The target is a 2-deoxy-5-keto-D-gluconate 6-phosphate aldolase domain-containing protein from Hyphomicrobiales.

Target sequence: MNKTLDLITIGRSSVDLYGSQIGDKTDDMSAARLICRIYEIGIYPDWWKLEPMETDMAWQNACNEVAAHDPHCRGVVVLGLASDEETLGQRLRSAACHPLVKGFAVERTIFGDAARKWLSGQVSDEEAVAIMVGKYSNLCAVWDEARQGAGILDGEKQAK

Starting minibinder: GVTLEATLFPVDGPKNASSFFLIATVRFDEDSDERDAIIERIASVLRRVSLEIIRLYNNPDDFELDVSVRRFRLDGKPYAIITQRATRR

Modelled complex:
Amino acid sequence: MNKTLDLITIGRSSVDLYGSQIGDKTDDMSAARLICRIYEIGIYPDWWKLEPMETDMAWQNACNEVAAHDPHCRGVVVLGLASDEETLGQRLRSAACHPLVKGFAVERTIFGDAARKWLSGQVSDEEAVAIMVGKYSNLCAVWDEARQGAGILDGEKQAK
Amino acid sequence: GVTLEATLFPVDGPKNASSFFLIATVRFDEDSDERDAIIERIASVLRRVSLEIIRLYNNPDDFELDVSVRRFRLDGKPYAIITQRATRR
């Protein structure tokens, strides 16, 4: 089996699976098989950080693998690749439909253009903060809509 | 110039997170006596971003913030990694 993983990082509490091409012939089980293999060698991370998957079945298979091996795992986080806001939103919607996917990492969508303008002197420190926080808030709205649409409740509905 | 790339990872959901983890890399095109001041300014602004993101849905006073800056050279040029971890008390 000819499989390629571009990057695995193993930190104190997480495993990151970076690979725009987990093998030349990626299928709906590619991520799940890698997760299974990492569990077989005895690595039980608190968090799995996974790139966006192409299908809901691929997400489901990966999430099922985590749940089957480690009831103590805190969950899965979707990594945002450098992409435009619309593409990142679509990837968030796909991932957010799965209960074990607990959140997202934000990269160039929040920080890239704002950081470039800020470091070149086009915007002030205060303006840069406001832009970055605003973009985060927009992604939270996208995330919330997707979770609600999938019937997933991410917090206590009681005490406020 | 200076190039900044950053990732923010909220743990346990983007709103009611148990912690917020930010990693930023700073690359410099050339050596500069201003390098450390630029790194500290970037760390300061990113700290404000983290706290304001927390404030959207949480009380920042419920979090303890740990900041780390590590300096290296990459391809002979200055390089820094800024890590900020805000953990709910």

Every structure and effect described here is predicted, and none comes from a measurement.

What does L4V+F9W+R48N do to the starting binder? The start is the first reference, meaning the best design so far. Its L4 rests on target A115, W118 and L119, F9 on target W47, K49 and V77, and R48 on target V129, with a salt bridge to E126. The calculation finds little difference, so the edits are dropped. V4 only grazes the target, W9 keeps the same partners, and N48 loses the salt bridge, which therefore seems dispensable in this combination.

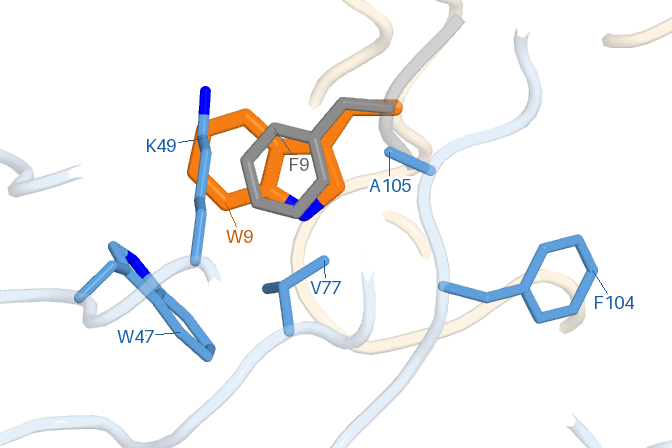
F9W beside target W47, K49 and V77, with the old side chain gray, the new one orange and target residues blue. The close-ups each come from a single predicted structure, whose polar contacts are dashed; the text counts only contacts that most of the models share.

How does F9I+F20M+I42A fare? Binder F9 lies against target W47, K49 and V77, F20 brushes target Y136, and I42 meets target W118 and L119. The design is predicted to improve binding and becomes the reference. I9 now touches target A105, M20 has no steady partner, and A42 keeps only W118, while binder V2 reaches L119. Smaller side chains may let the first strand and helix settle better, though no single edit can take the credit.

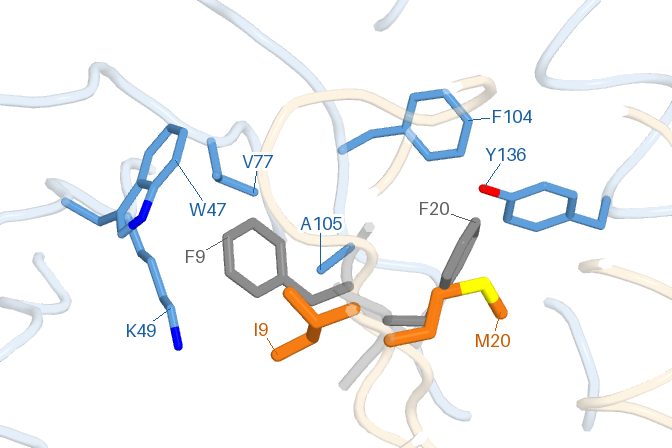
F9I and F20M with target W47, V77, A105 and Y136.

What comes of G13P+P60L+R70E? Binder G13, in the loop after the first strand, skims target K102, while binder P60 and R70 make no lasting contact. Predicted binding is essentially unchanged, and the reference stays. P13 lies on target F104 and W143, with a backbone hydrogen bond to W143, but binder P14 loses its own W143 contact. The neighboring prolines may simply trade roles.

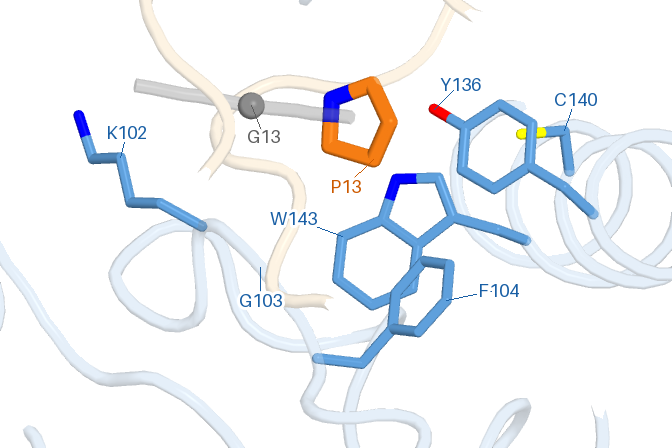
G13P with target K102, F104 and W143.

Where does I9F+D12P+R48D lead? Binder I9 touches target A105, while binder D12 and R48 form salt bridges with target R74 and E126, respectively. The design is disfavored by the calculation and set aside. F9 still meets A105, P12 rests on target W47, and D48 touches only target V129. Losing both salt bridges and placing an acid near E126 plausibly explain the decline.

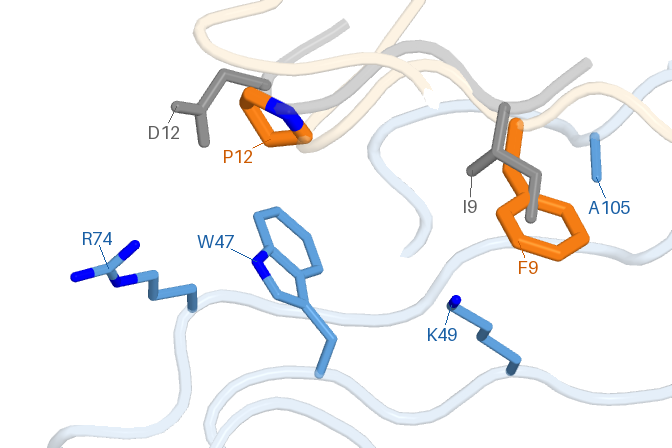
D12P and I9F with target W47, R74 and A105.

What is the effect of T7I+R41E+L46W? Strand residue T7 of the binder contacts target E107. In its helix, R41 lies on target W118 and pairs with D125, and L46 grazes target M132. The edits are predicted to destabilize the complex greatly. I7 adds target A105 and W46 reaches target F111 and M132, but E41 loses the salt bridge. Repulsion from D125 or crowding by the tryptophan may outweigh the added packing.

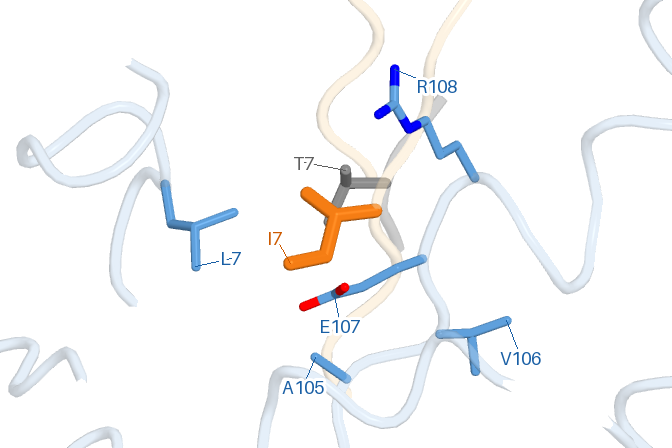
T7I with target A105, V106, E107 and R108.

How does the complex respond to K15P+V49I+I53E? Binder K15, in the loop, touches target C140 and forms a salt bridge with D144. On the binder's helix, V49 meets target V129 and M132, and I53 meets target V133 and Y136. The design underperforms severely in silico. No reliable pose emerges, so new contacts cannot be read, but burying a charged glutamate on that hydrophobic surface is a likely cost.

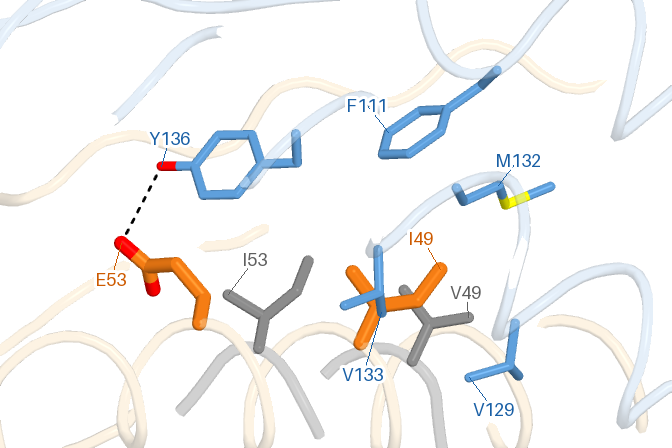
V49I and I53E with target V129, M132, V133 and Y136.

What happens with V2Y+T7I+Y57V? These binder residues touch target L119, E107 and C140, respectively. The design is predicted to impair binding sharply. Y2 and I7 keep their partners, but V57 no longer reaches the target, and hydrogen bonds from the backbone of binder A6 and P14 to target R108 and Y136 disappear. These losses may count for more than the new packing on target F111.

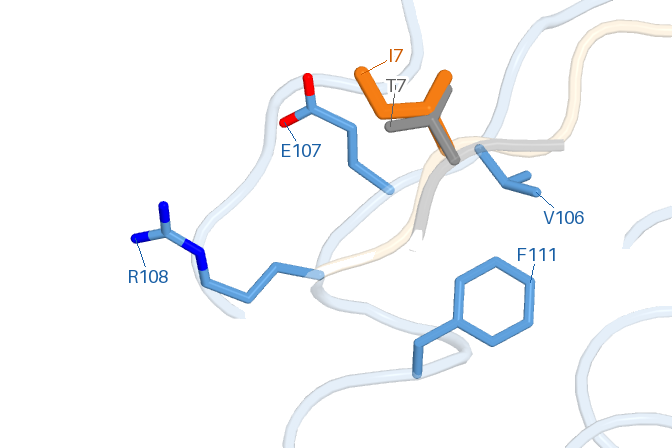
T7I with target V106, E107, R108 and F111.

What does the calculation make of D12Y+V45R+R48H? Binder D12 and R48 pair with target R74 and E126, and binder V45 sits against target W118 and D125. The design is strongly disfavored, and its placement is too uncertain to show contacts. The edits remove the charged partners of two salt bridges, and a long arginine may fit poorly where a compact valine sits between helices.

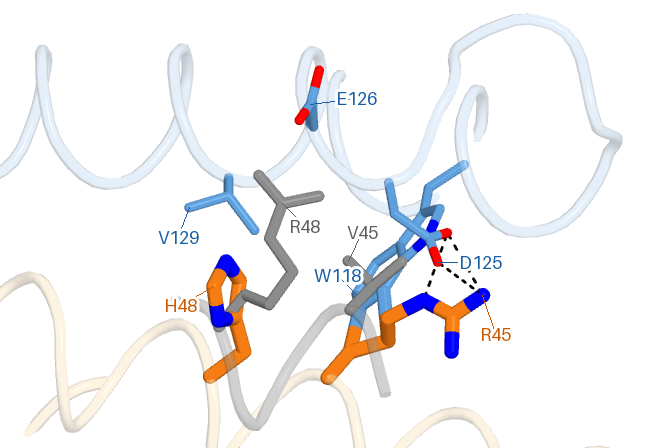
V45R and R48H with target W118, D125, E126 and V129.

How does R41K+V49I+I53Y compare with the reference? Along the binder's helix, R41 contacts target W118 and D125, V49 target V129 and M132, and I53 target V133 and Y136. The design is predicted to diminish binding greatly. All three positions keep their partners, and I49 adds V133, yet the binder shifts, and its E5 and A6 lose their bonds to target R108. Extra bulk under the helix may pry the strand out of place.

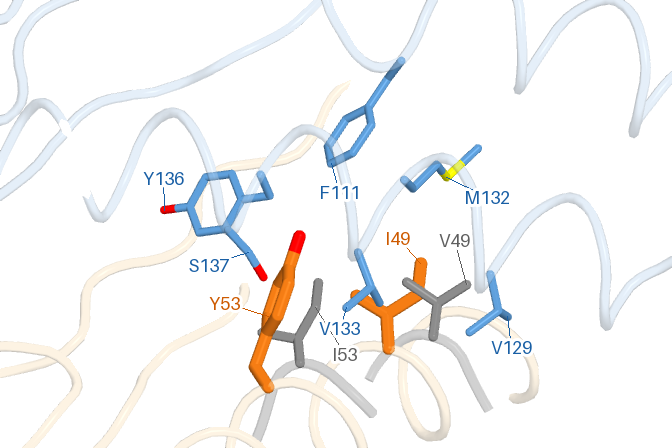
V49I and I53Y with target V129, M132, V133 and Y136.

What follows from E5Y+P14M+E52M? Binder E5 forms a salt bridge with target R108, P14 rests on target F104 and W143 with a backbone hydrogen bond to Y136, and E52 touches target V133. The design falls far short of the reference in silico. The new side chains retain the packing, but both polar links vanish, and binder L4 and A6 lose contacts too. A loosened strand and loop may be responsible.

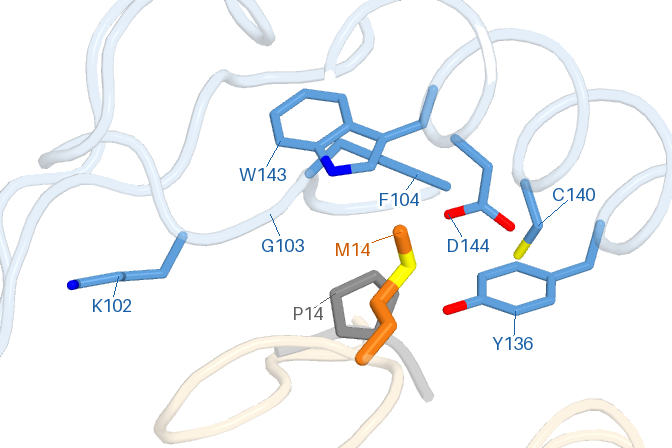
P14M with target F104, Y136 and W143.

What about L4I+E5F+L56F? Binder L4 lies on target A115, W118 and L119, E5 pairs with target R108, and L56, late in the helix, meets target V133 and S137. The edits are predicted to destabilize the complex severely. Without a dependable pose the cause stays open, although phenylalanine cannot form a salt bridge at position 5 and may be too bulky at 56.

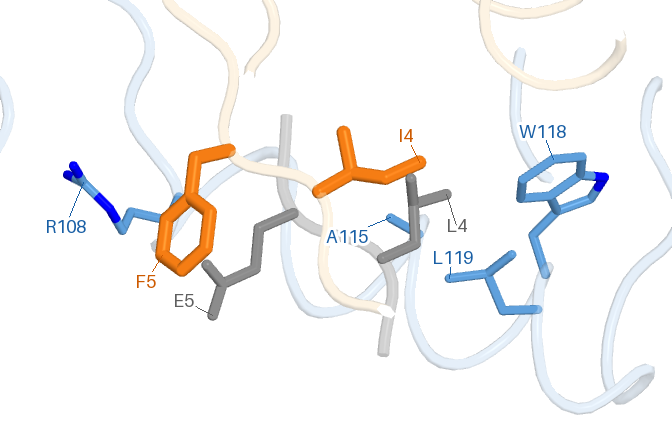
L4I and E5F with target R108, A115, W118 and L119.

How does T3Y+A6D+T7Q play out? In the binder's first strand, T3 brushes target L119, A6 shares a backbone hydrogen bond with target R108, and T7 lies against target E107. The design is heavily disfavored by the calculation. The binder moves, leaving Y3 and Q7 without steady partners and D6 in faint contact with target W47. Position 6 normally lies near target F111, so a charge there probably disturbs the strand's seating.

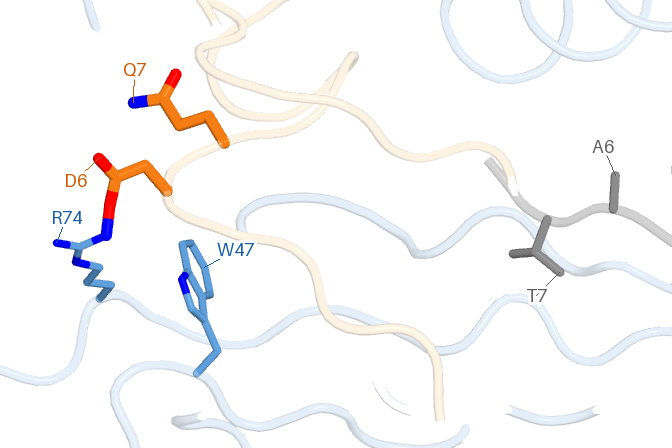
T7Q and A6D with target W47 and R74, the old binder overlaid on the new pose.

What changes with A6H+R48L+L56Y? Binder A6 bonds to the backbone of target R108, R48 contacts target E126 and V129, and L56 touches target V133 and S137. The design is predicted to impair binding by a wide margin. In a shifted pose, H6 bonds instead to the backbone of target V106, L48 loses the salt bridge, and Y56 meets target S137 and C140. The strand appears to slip out of register, taking binder L4 away from its usual partners.

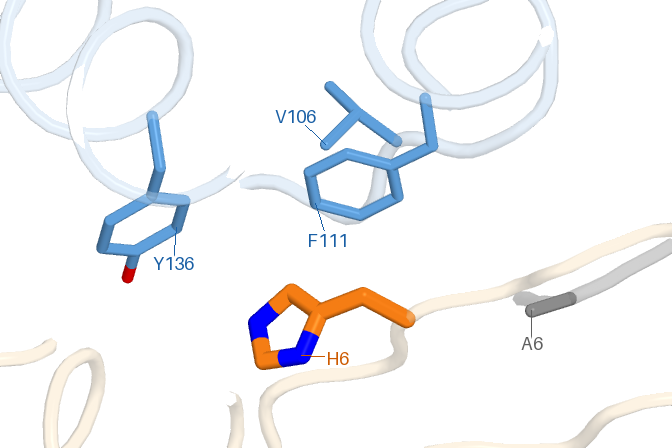
A6H with target V106, F111 and Y136, the old binder overlaid on the new pose.

What results from G13P+P14G+I53M? Binder G13 skims target K102, P14 contacts target F104, Y136 and W143, and I53 rests on target V133 and Y136. The design is predicted to boost binding and becomes the reference. P13 takes over F104 and W143, G14 has no steady contact, and binder P10 gains a backbone hydrogen bond with F104. M53 keeps the old partners and adds target I110 and M132. Since the earlier design with G13P is neutral, the gain may depend on glycine relaxing the loop, on flexible methionine reaching deeper, or on both.

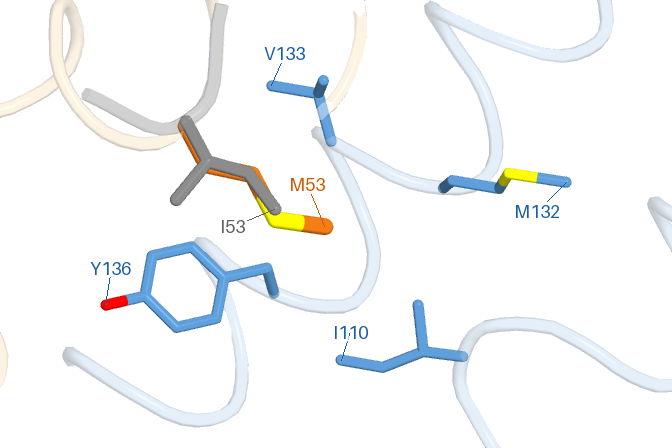
I53M with target I110, M132, V133 and Y136.

How does L4M+L22D+L56E turn out? Binder L4 now touches target A115, L22 in the second strand meets target F111, and L56 lies on target V133, Y136 and S137. The design greatly underperforms in silico. M4 adds target W118 and E56 hydrogen-bonds to S137, but D22 leaves F111, and the shifted binder loses backbone bonds to target F104 and K102. Swapping two interface leucines for acids probably suits this nonpolar surface poorly.

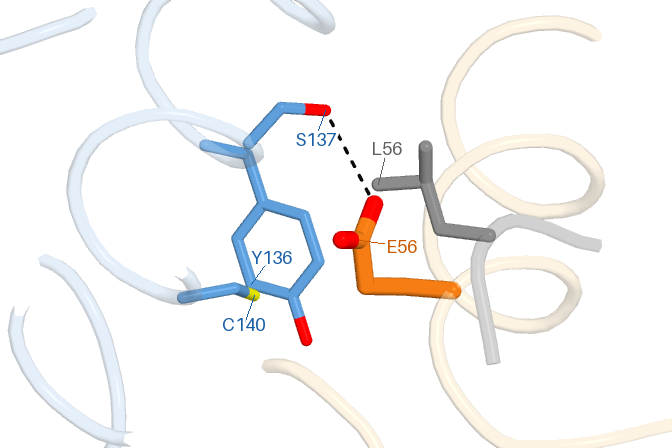
L56E with target Y136, S137 and C140, the old binder overlaid on the new pose.

What does T7V+L22I+A42V bring? Binder T7 touches and hydrogen-bonds to target E107, while binder L22 and A42 rest on target F111 and W118. The design is about level with the reference in silico and is not kept. V7 gives up the hydrogen bond but adds target A105, and I22 and V42 keep their partners. These modest changes seem tolerated, at least together.

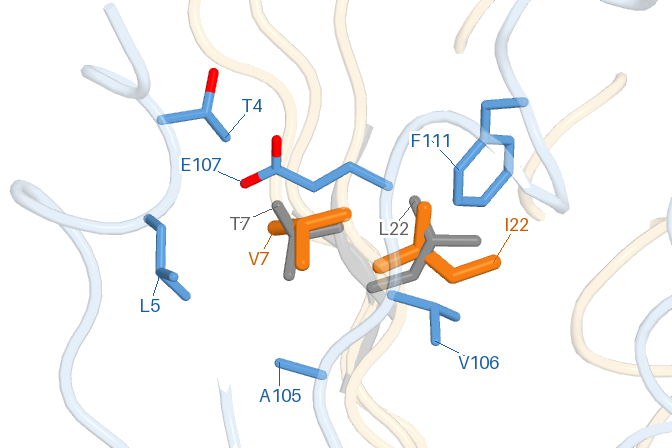
T7V and L22I with target A105, E107 and F111.

Where does L8Y+R48G+L56Y leave the binder? Its L8 bonds to the backbone of target V106 and nestles against V106, F111 and Y136. Binder R48 contacts target E126 and V129, and L56 target V133, Y136 and S137. The design is predicted to diminish binding. Y8 loses F111, G48 only grazes V129, and Y56 moves onto target S137 and C140. The pose changes and binder P10 loses its bond to target F104, perhaps because the tyrosines need more room.

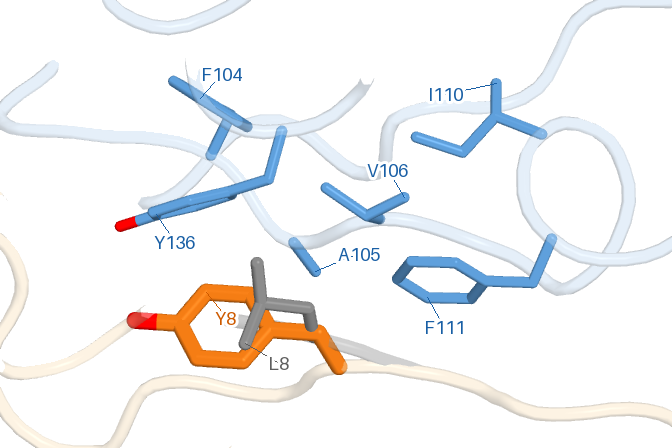
L8Y with target V106, I110, F111 and Y136.

Which design is best overall? It carries F9I+F20M+I42A and G13P+P14G+I53M, far outperforms the start in silico, and has a confidently predicted interface.

Its sequence: GVTLEATLIPVDPGKNASSMFLIATVRFDEDSDERDAIIERAASVLRRVSLEMIRLYNNPDDFELDVSVRRFRLDGKPYAIITQRATRR

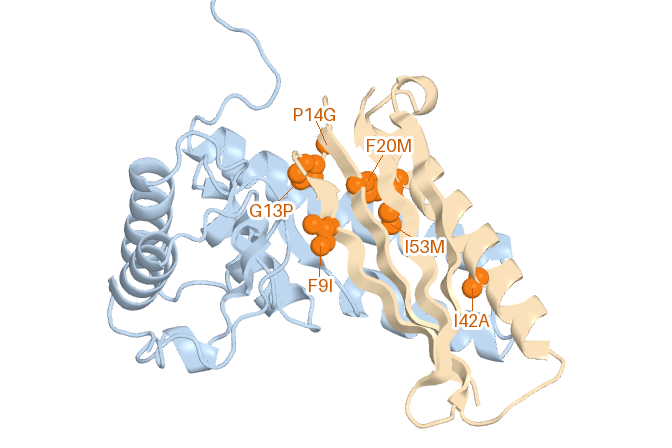
The whole final complex, with the target pale blue, the binder pale orange and side chains that differ from the start as orange spheres.

What does this target want from a binder? The predictions favor a strand and loop held in register by backbone hydrogen bonds from binder L8, P10 and D12 to target V106, F104 and K102. They favor a small A6 and aliphatic residues at binder 8 and 22 around target F111, with binder I9 against target V77 and A105. In the loop, the preferred design places P13, followed by glycine, on target F104 and W143.

Along the binder's helix, the predictions favor compact nonpolar residues at 42, 45 and 49 facing target W118, V129 and M132, and methionine at 53 reaching target I110. Binder L56 and Y57 cover target V133, S137 and C140. Binder R41 and R48 complement target D125 and E126, though one design loses the second pairing without evident cost.

The calculation disfavors designs with acids at binder 6, 22, 41, 48, 53 or 56, aromatic rings at 5, 8, 46, 53 or 56, or added bulk at 6, 45 or 49. Because the edits come in groups, each of these is an inference, but the pattern suggests that extra side-chain contacts seldom make up for a displaced strand.